The target was the periplasmic divalent cation tolerance protein CutA from Cytophagales, or possibly one domain of it, and the starting design was a nanobody of 118 residues. Every structure here was computed, and every outcome reflects a prediction of the interface rather than a measured affinity.

Target sequence: MVLIYVSLQKDAQASDVAELLLKSRLANHINIIHNIECMVYENDQITRSSETILLIKTKALLYKQIEEKLLNLQLQPAPKIFSAPMTQIEADYHDYLLKDTIKV

Starting design: QVQLVESGGGLVQPGGSLRLSCAASGFTVSEILTNWYRQVPGQGLEWVTSIFRSGDTNYADSVKGRFTVSRDNPKSTVSLQMNSLKPEDTGVYYCMALDFSRNGRNHWGQGTQVTVSS

Predicted starting complex, target first:
Amino acid sequence: MVLIYVSLQKDAQASDVAELLLKSRLANHINIIHNIECMVYENDQITRSSETILLIKTKALLYKQIEEKLLNLQLQPAPKIFSAPMTQIEADYHDYLLKDTIKV
Amino acid sequence: QVQLVESGGGLVQPGGSLRLSCAASGFTVSEILTNWYRQVPGQGLEWVTSIFRSGDTNYADSVKGRFTVSRDNPKSTVSLQMNSLKPEDTGVYYCMALDFSRNGRNHWGQGTQVTVSS
């Protein structure tokens, strides 16, 4: 199981992205975190911006399909994507996250 | 049965304008993410613009500020207004829909020719 972190610059596009992944059965559960403040150090300045985050919890083997799907949406700028392993998961939640996802 | 039909192509002089239409039948147009692609002679298929179900839009750098995509839900159409046309804009223009009521499947129109030439 992996947690996939997707950062989008345009909040208005997040619902389409999440629904596409769910309807493609690539995940069963996606959290959308709207309007996160982002602070970056760039060119000797601190700049502030807003991001929207998708937290996608699914099978590790589905990561590449999710990545390809996101890149084919022509999101602009391109989304920032990474995954982290979920090492411990409560048993009922584990079963829920796997339910009705595509088999690998 | 679903269908996308592009129209509005033609011959235009450099600096001119055209308005392309993508008529969607068998879709609820508010339930689709619509893309415009073009096939440029001697090149592959190039993404031009997208309109999301929210109405939010993205544009390729080559067309930003010159092209505007819009959606008319009552008419079941997506339109591409193309201004300040250049010879480089010549190609076959396709609309493509991701239909969320049909699990996000891709549907392509047959294309309309745009020619920008003196």
């Amino acid at each position: 199981m992996v947690l996939i972190y997707v950062s989008l610059q345009k909040d208005a596009q997040a619902s389409d992205v999440a629904e596409l992944l769910l309807k493609s059965r690539l995940a069963n559960h996606i959290n959308i975190i709207h309007n996160i403040e982002c602070m970056v150090y760039e060119n000797d300045q601190i700049t502030r911006s807003s991001e929207t985050i998708l937290l996608i919890k699914t099978k590790a083997l589905l990561y590449k399909q999710i990545e390809e799907k996101l890149l084919n949406l022509q999101l602009q700028p391109a989304p920032k994507i990474f995954s982290a392993p979920m090492t411990q998961i409560e048993a009922d939640y584990h079963d829920y996250l796997l339910k009705d996802t595509i088999k690998v | 049965q679903v269908q996308l039909v592009e129209s509005g192509g033609g011959l235009v002089q450099p600096g001119g304008s055209l308005r392309l239409s993508c008529a969607a039948s068998g879709f609820t147009v508010s339930e689709i993410l619509t893309n415009w692609y073009r096939q440029v002679p001697g090149q592959g298929l190039e993404w031009v613009t997208s309109i999301f179900r929210s109405g939010d839009t993205n544009y390729a750098d080559s067309v930003k500020g010159r092209f505007t995509v819009s959606r008319d839900n009552p008419k079941s159409t997506v339109s591409l207004q193309m201004n300040s046309l250049k010879p480089e804009d010549t190609g076959v223009y396709y609309c493509m829909a991701l239909d969320f009521s049909r699990n996000g499947r891709n549907h392509w129109g047959q294309g309309t020719q745009v020619t920008v030439s003196s």

Residues are numbered sequentially along each chain, without an antibody numbering scheme. The nanobody sat against a helical stretch of the target running from Ala12 to Lys23, and against the loop residues Lys10, Gln74, Leu75 and Gln76.

CDR2 supplied most of the contacts. Its Phe52 lay between the helix and the target's Leu75, its Arg53 formed salt bridges with the target's Asp16 and Glu19, and Ser54, Asp56, Thr57 and Asn58 added hydrogen bonds. The binder's framework Trp47 rested against the target's Gln74 and Gln76, while Phe100 of CDR3 lay along the helix.

## Mutant 1: Leu33Ile + Gly104Ile

The binder's Leu33, in CDR1, only grazed the target's Asp16 and Leu73, and Gly104, in CDR3, only grazed Leu20. The verdict on Leu33Ile + Gly104Ile was improved predicted binding, and the mutant became the running best.

Ile33 settled against Asp16, while Ile104 reached the target's Leu20, Lys23 and Ser24. A nonpolar side chain in place of glycine plausibly covered exposed leucine surface and the hydrocarbon stem of the lysine, although this mutant alone could not apportion the credit.

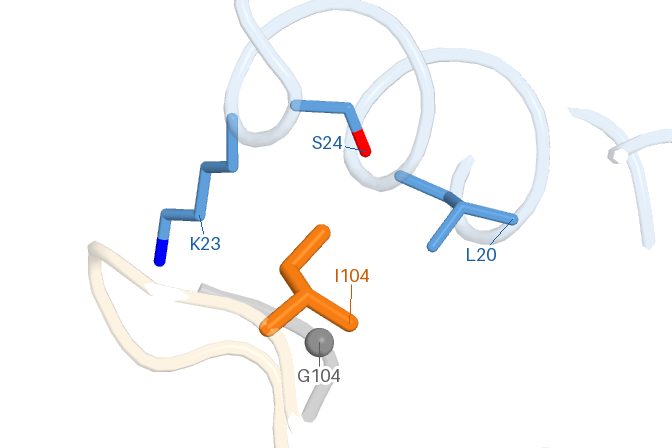
Gly104Ile beside the target's Leu20, Lys23 and Ser24, with the old residue in gray, the new side chain in orange and target residues in blue. Here and below, any dashes link polar atoms that lie close in one sampled model; the text follows the consensus of the predictions, so the two can differ.

## Mutant 2: Phe100Val

The binder's Phe100 lay against the target's Asp16, Glu19 and Leu20, and its backbone hydrogen-bonded to Lys23. Were the running best to take on Phe100Val, the predicted result would be a large loss of binding.

Valine still met Glu19 and Leu20, but lost Asp16 and the bond to Lys23. It was probably too short to span the helix surface that the ring had covered.

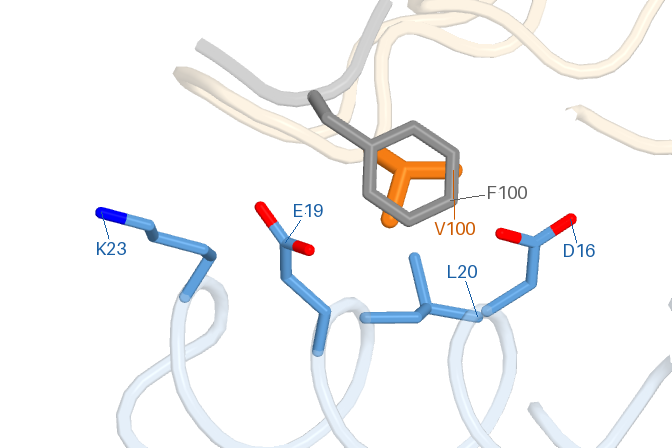
Phe100Val with the target's Asp16, Glu19, Leu20 and Lys23.

## Mutant 3: Phe100Asp

Phe100Asp put a negative charge in place of the same ring, which covered the target's Asp16, Glu19 and Leu20. Here is what it did in the model: it lowered affinity sharply.

Asp100 touched Leu20 and formed a salt bridge with Lys23, while the binder's Ile104 shifted from the target's Leu20 to Lys69. The ion pair apparently could not repay the lost packing, and a carboxylate may also have been unwelcome near two acidic target residues.

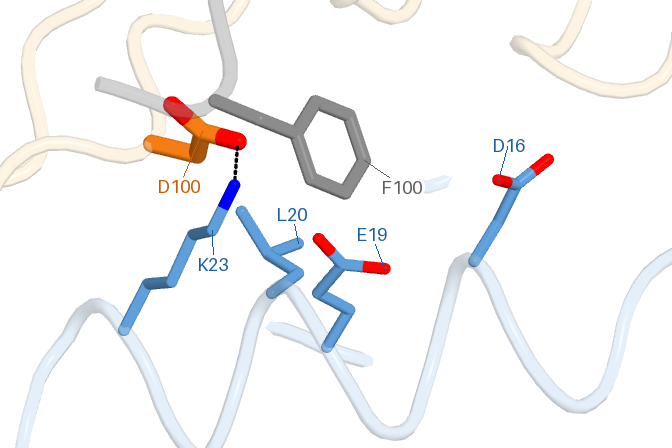
Phe100Asp with the target's Asp16, Glu19, Leu20 and Lys23.

## Mutant 4: Asp56Tyr + Leu98Tyr

In CDR2, Asp56 contacted the target's Ala12 and Gln13 and hydrogen-bonded to the latter; in CDR3, Leu98 leaned against Leu20. The verdict on Asp56Tyr + Leu98Tyr was greatly reduced predicted binding.

The mutant could not be placed on the target with confidence, so there were no new contacts to interpret. Either bulky ring might have crowded the interface, but neither could be singled out.

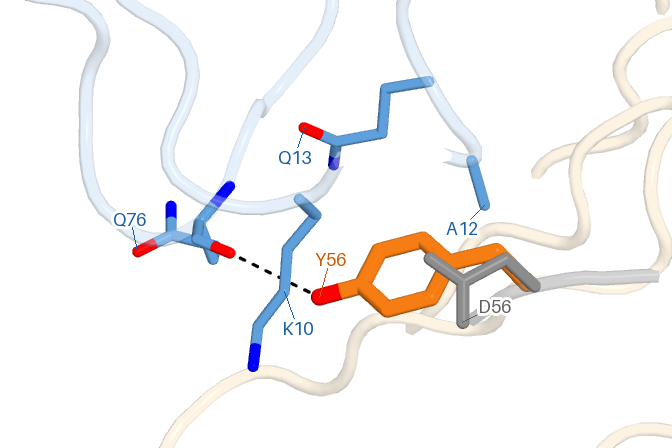
Asp56Tyr with the target's Lys10, Ala12, Gln13 and Gln76.

## Mutant 5: Phe52Met

The binder's Phe52 sat against the target's Gln13, Asp16 and Leu75. With Phe52Met, the expected result was a loss of binding.

Methionine kept Asp16 and Leu75 but let go of Gln13, and its neighbours rearranged. The binder's Asp56 gained a salt bridge to Lys10, while Asn58 traded its bonds to Lys10 and the Gln74 backbone for one to the Gln76 backbone. The flat, rigid ring may have organised this part of CDR2 better than a flexible chain could.

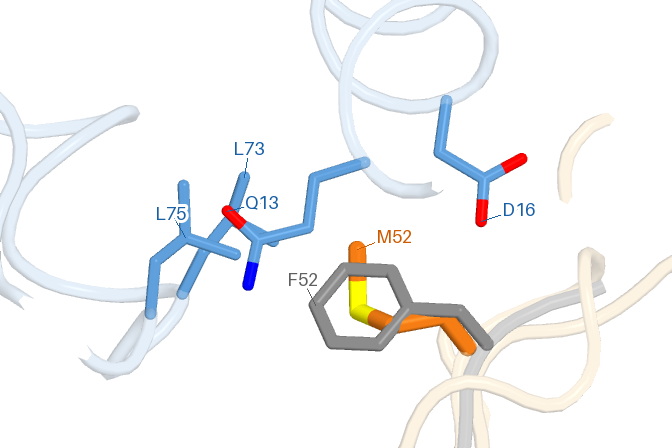
Phe52Met with the target's Gln13, Asp16, Leu73 and Leu75.

## Mutant 6: Arg102Pro

Arg102, in the binder's CDR3, made only glancing contact with the target's Lys23. Arg102Pro raised predicted affinity, and this mutant became the running best.

Proline was just as peripheral, and the binder's Ile104 lost its contact with Ser24, so the contacts did not explain the gain. Proline may have stiffened the loop, or removing a positive charge near Lys23 may have helped.

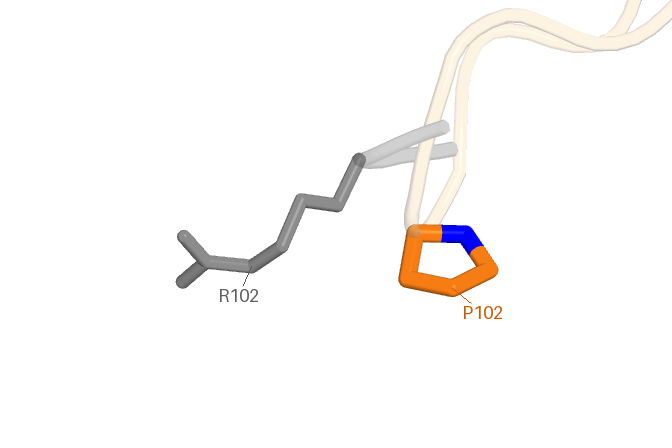
Arg102Pro with the old binder laid onto the new pose and no target residue close enough to be drawn.

## Mutant 7: Phe52Tyr

Phe52Tyr added a hydroxyl to the binder ring that lay among the target's Gln13, Asp16 and Leu75. The computed verdict was much weaker binding.

No reliable binding arrangement emerged. One reading was that the site had neither room nor a partner for a polar group at the ring's tip. Together with the methionine result, this suggested a close fit for phenylalanine.

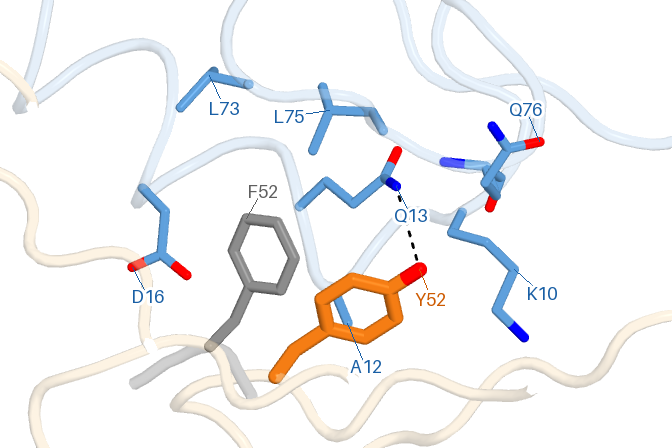
Phe52Tyr with nearby target residues, including Gln13, Asp16, Leu73 and Leu75.

## Mutant 8: Tyr59Ser + Phe100Glu

In the running best, the backbone of CDR2's Tyr59 hydrogen-bonded to the target's Gln76, and Phe100 still covered Asp16, Glu19 and Leu20. Were the binder to adopt Tyr59Ser + Phe100Glu, the modelled result would be a severe loss of binding.

Ser59 made no lasting contact. Glu100 touched Leu20, formed a salt bridge with Lys23 and made a backbone-to-backbone bond with Ser24. Elsewhere, the binder's Ile33 moved from Asp16 to Leu73, Ser54 lost its bond to Ala12, and Ile104 left Leu20. The pattern at position 100 resembled that of aspartate, though Tyr59Ser could have shared the blame.

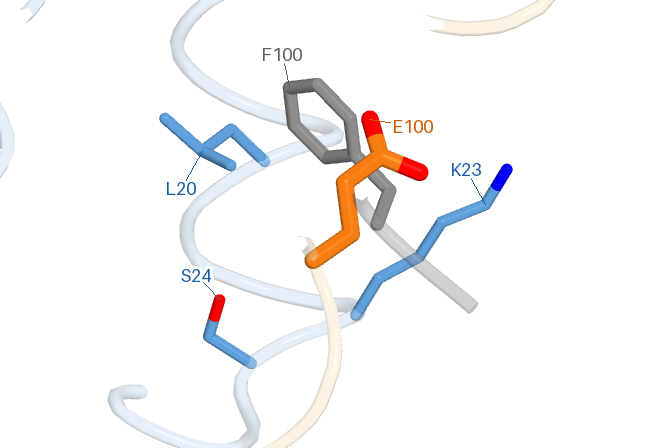
Phe100Glu near the target's Leu20, Lys23 and Ser24, with the old binder laid onto the new pose.

## Mutant 9: Ile104Gly

Ile104Gly restored the starting residue where the binder's isoleucine lay against the target's Leu20 and Lys23. The reversion lowered predicted affinity.

Glycine held no consistent contact, and the backbone of the binder's Phe100 lost its bond to Lys23. This isolated a benefit from Ile104, which probably both covered the helix and steadied CDR3. The contribution of Ile33 remained unknown.

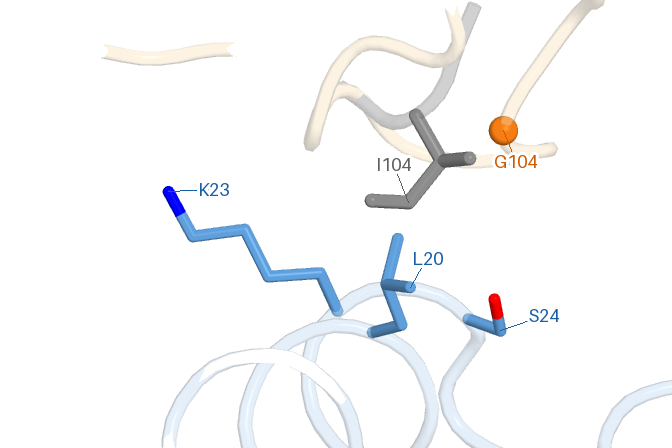
Ile104Gly with the target's Leu20, Lys23 and Ser24.

## Mutant 10: Asn58Ser + Ile104Gly

The binder's Asn58 hydrogen-bonded to the target's Lys10, Gln13 and Gln74 backbone and touched Gln76, while Ile104 covered Leu20 and Lys23. The verdict on Asn58Ser + Ile104Gly was a steep fall in predicted binding.

Ser58 retained only the Gln76 contact, and Gly104 again fell away from the target. Because the loss exceeded that of Ile104Gly alone, Asn58Ser appeared to carry its own cost. Serine probably lacked the reach of an amide that could both donate and accept hydrogen bonds.

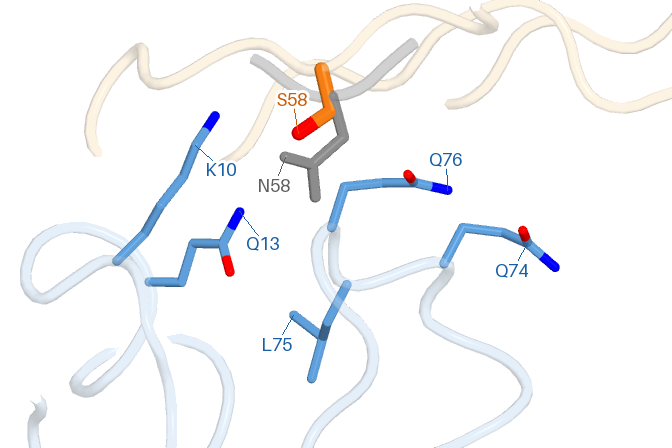
Asn58Ser with the target's Lys10, Gln13, Gln74, Leu75 and Gln76.

## Mutant 11: Ser54Ile

Ser54, in CDR2, touched the target's Ala12 and hydrogen-bonded to its backbone. With Ser54Ile, the expected result was a large loss of binding.

Isoleucine stayed against Ala12 but could not make the bond. A small hydroxyl seemed to suit this exposed piece of backbone better than a branched hydrocarbon did.

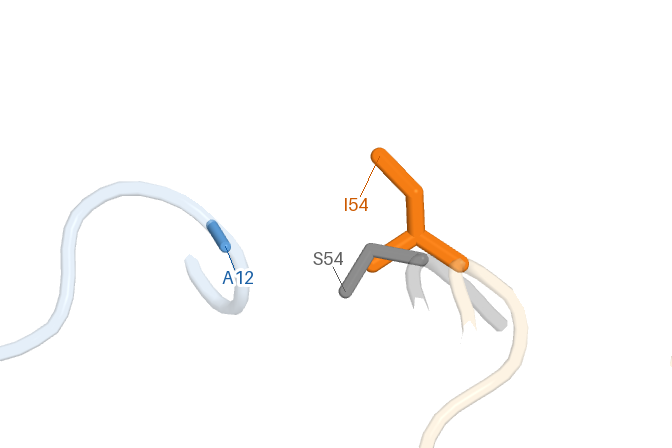
Ser54Ile beside the target's Ala12.

## Mutant 12: Ser50Tyr

The binder's Ser50, in CDR2, only brushed the target's Leu73. In the model, Ser50Tyr lowered affinity substantially.

Tyrosine reached the target's Gln74, but the binder's Trp47 lost Gln76, Asp56 lost its packing against Gln13, and Asn58 lost its bond to Lys10. A new salt bridge from Asp56 to Lys10 did not compensate. The large ring probably displaced neighbours that were already well placed.

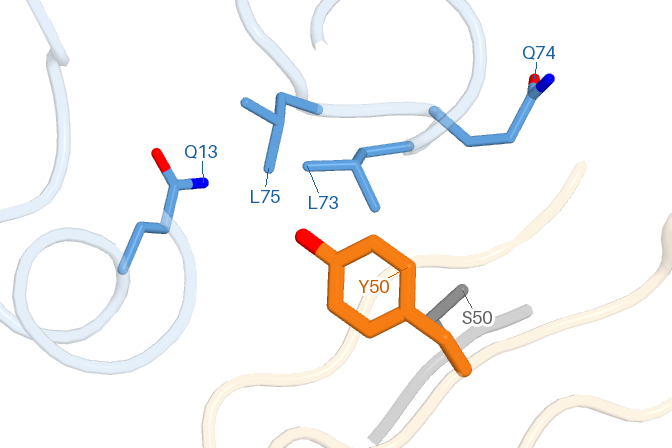
Ser50Tyr with the target's Gln13, Leu73, Gln74 and Leu75.

## Mutant 13: Arg53Leu + Phe100Met

The binder's Arg53 formed salt bridges with the target's Asp16 and Glu19, and Phe100 lay against those same residues and Leu20. The computed verdict on Arg53Leu + Phe100Met was greatly reduced binding.

Leu53 touched both acids and kept its backbone bond to Asp16, but had no charge to offer. Met100 contacted Leu20 and Lys69, leaving the acids behind, and the binder's Ser54 switched its hydrogen bonding from Ala12 to Asp16. Lost charge pairing and lost ring packing were both plausible causes, and they could not be separated.

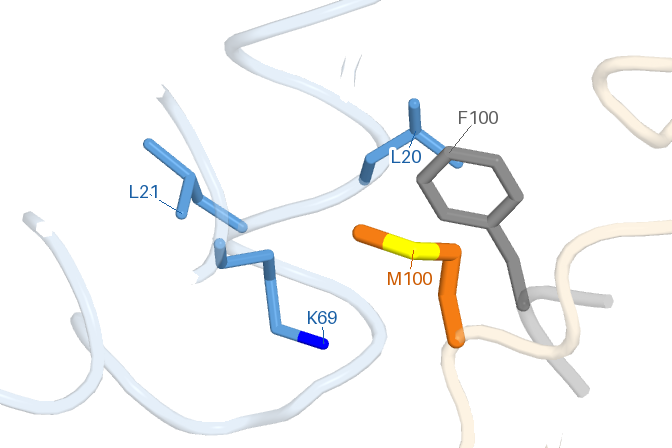
Phe100Met near the target's Leu20, Leu21 and Lys69, with the old binder laid onto the new pose.

## Mutant 14: Ser54Arg + Ile104Val

The binder's Ser54 bonded to the target's Ala12 backbone, and Ile104 rested against Leu20 and Lys23. Were the running best to take on Ser54Arg + Ile104Val, the predicted result would be a loss of binding.

Arg54 merely skimmed Ala12, Ser15 and Asp16, whereas Val104 kept Leu20 and Lys23 and added Ser24. The missing serine bond was the likelier cause, in keeping with Ser54Ile, but valine was not tested alone.

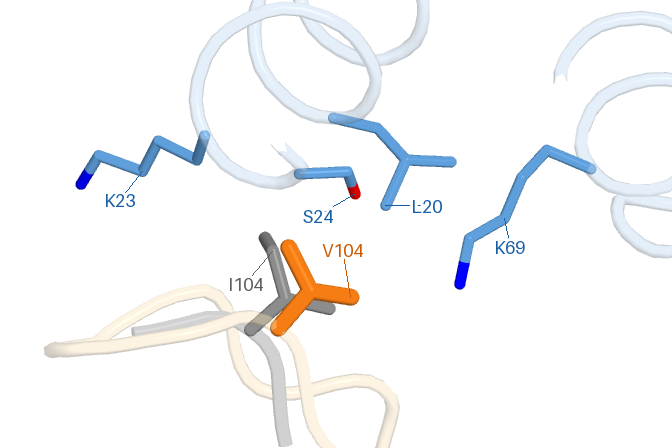
Ile104Val with the target's Leu20, Lys23, Ser24 and Lys69.

## Mutant 15: Ile32Ala

Ile32, in the binder's CDR1, had no persistent contact with the target. Ile32Ala raised predicted affinity, and the mutant became the running best.

Alanine did not engage the target either, so the contacts offered no explanation. A smaller side chain might have let the neighbouring loops settle more favorably.

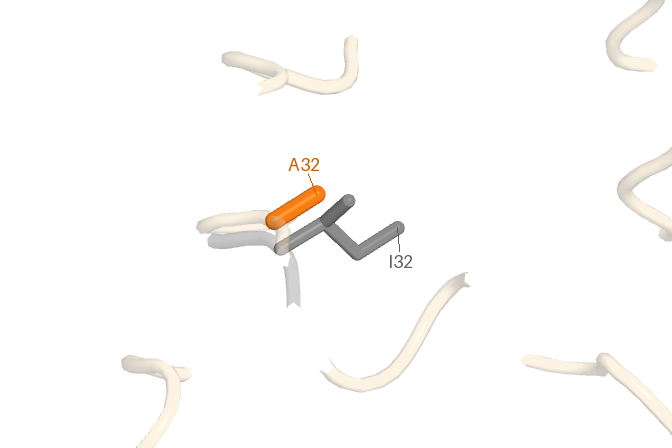
Ile32Ala, with no target residue close enough to be drawn.

## Mutant 16: Asn58Ser + Ile104Gln

The binder's Asn58 linked the target's Lys10, Gln13 and Gln74 backbone, and Ile104 covered Leu20 and Lys23. The verdict on Asn58Ser + Ile104Gln was much weaker predicted binding.

Ser58 kept Gln13 and Gln76 but lost the bonds to Lys10 and Gln74. Gln104 touched Leu20 and Ser24 and hydrogen-bonded to the Leu20 backbone and Lys69, while leaving Lys23. The thinner network at position 58 echoed the earlier serine mutant, though glutamine's own effect could not be isolated.

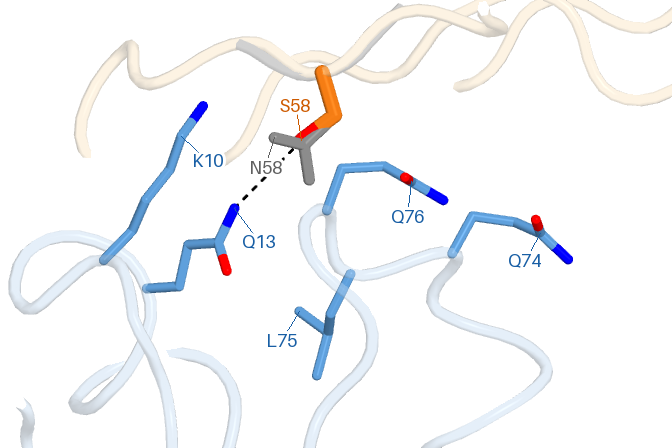
Asn58Ser with the target's Lys10, Gln13, Gln74, Leu75 and Gln76.

## The final design

The best design overall was mutant 15, which carried Ile32Ala + Leu33Ile + Arg102Pro + Gly104Ile. Its predicted binding was far better than that of the starting design, and its interface was modelled with confidence.

Final design: QVQLVESGGGLVQPGGSLRLSCAASGFTVSEAITNWYRQVPGQGLEWVTSIFRSGDTNYADSVKGRFTVSRDNPKSTVSLQMNSLKPEDTGVYYCMALDFSPNIRNHWGQGTQVTVSS

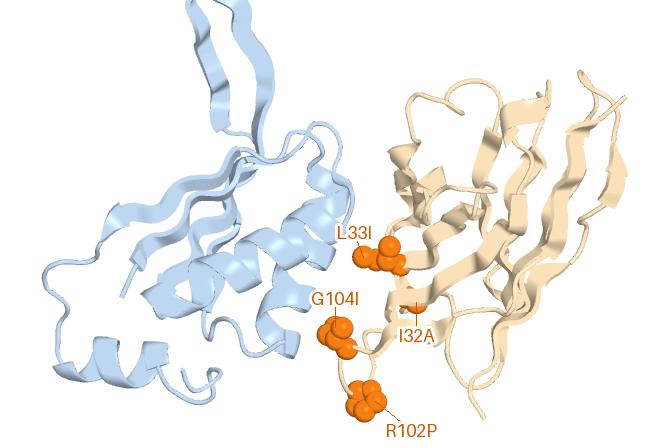
The final complex, with the target in pale blue, the binder in pale orange and the side chains that differ from the start as orange spheres.

## What the target wanted

Along the target's helix, the predictions favored the binder's Phe100 spanning Asp16, Glu19 and Leu20, with a nonpolar residue such as Ile104 covering Leu20 and Lys23. Leu98 also met Leu20, and Arg53 supplied a positive charge for the two acids, although neither was tested alone.

In CDR2, they favored phenylalanine at 52 between the target's Gln13, Asp16 and Leu75, a small hydroxyl at 54 for the Ala12 backbone, and an amide at 58 linking Lys10, Gln13 and Gln74. Away from the main contacts, Ala32 and Pro102 were preferred, for reasons that stayed uncertain.

The predictions argued against tyrosine at 50 or 52, the pair of tyrosines at 56 and 98, glycine at 104, and giving up the hydrogen bonds of Ser54 or Asn58. They also disfavored trading the ring at 100 for a smaller or acidic side chain, even when that gained a salt bridge to the target's Lys23.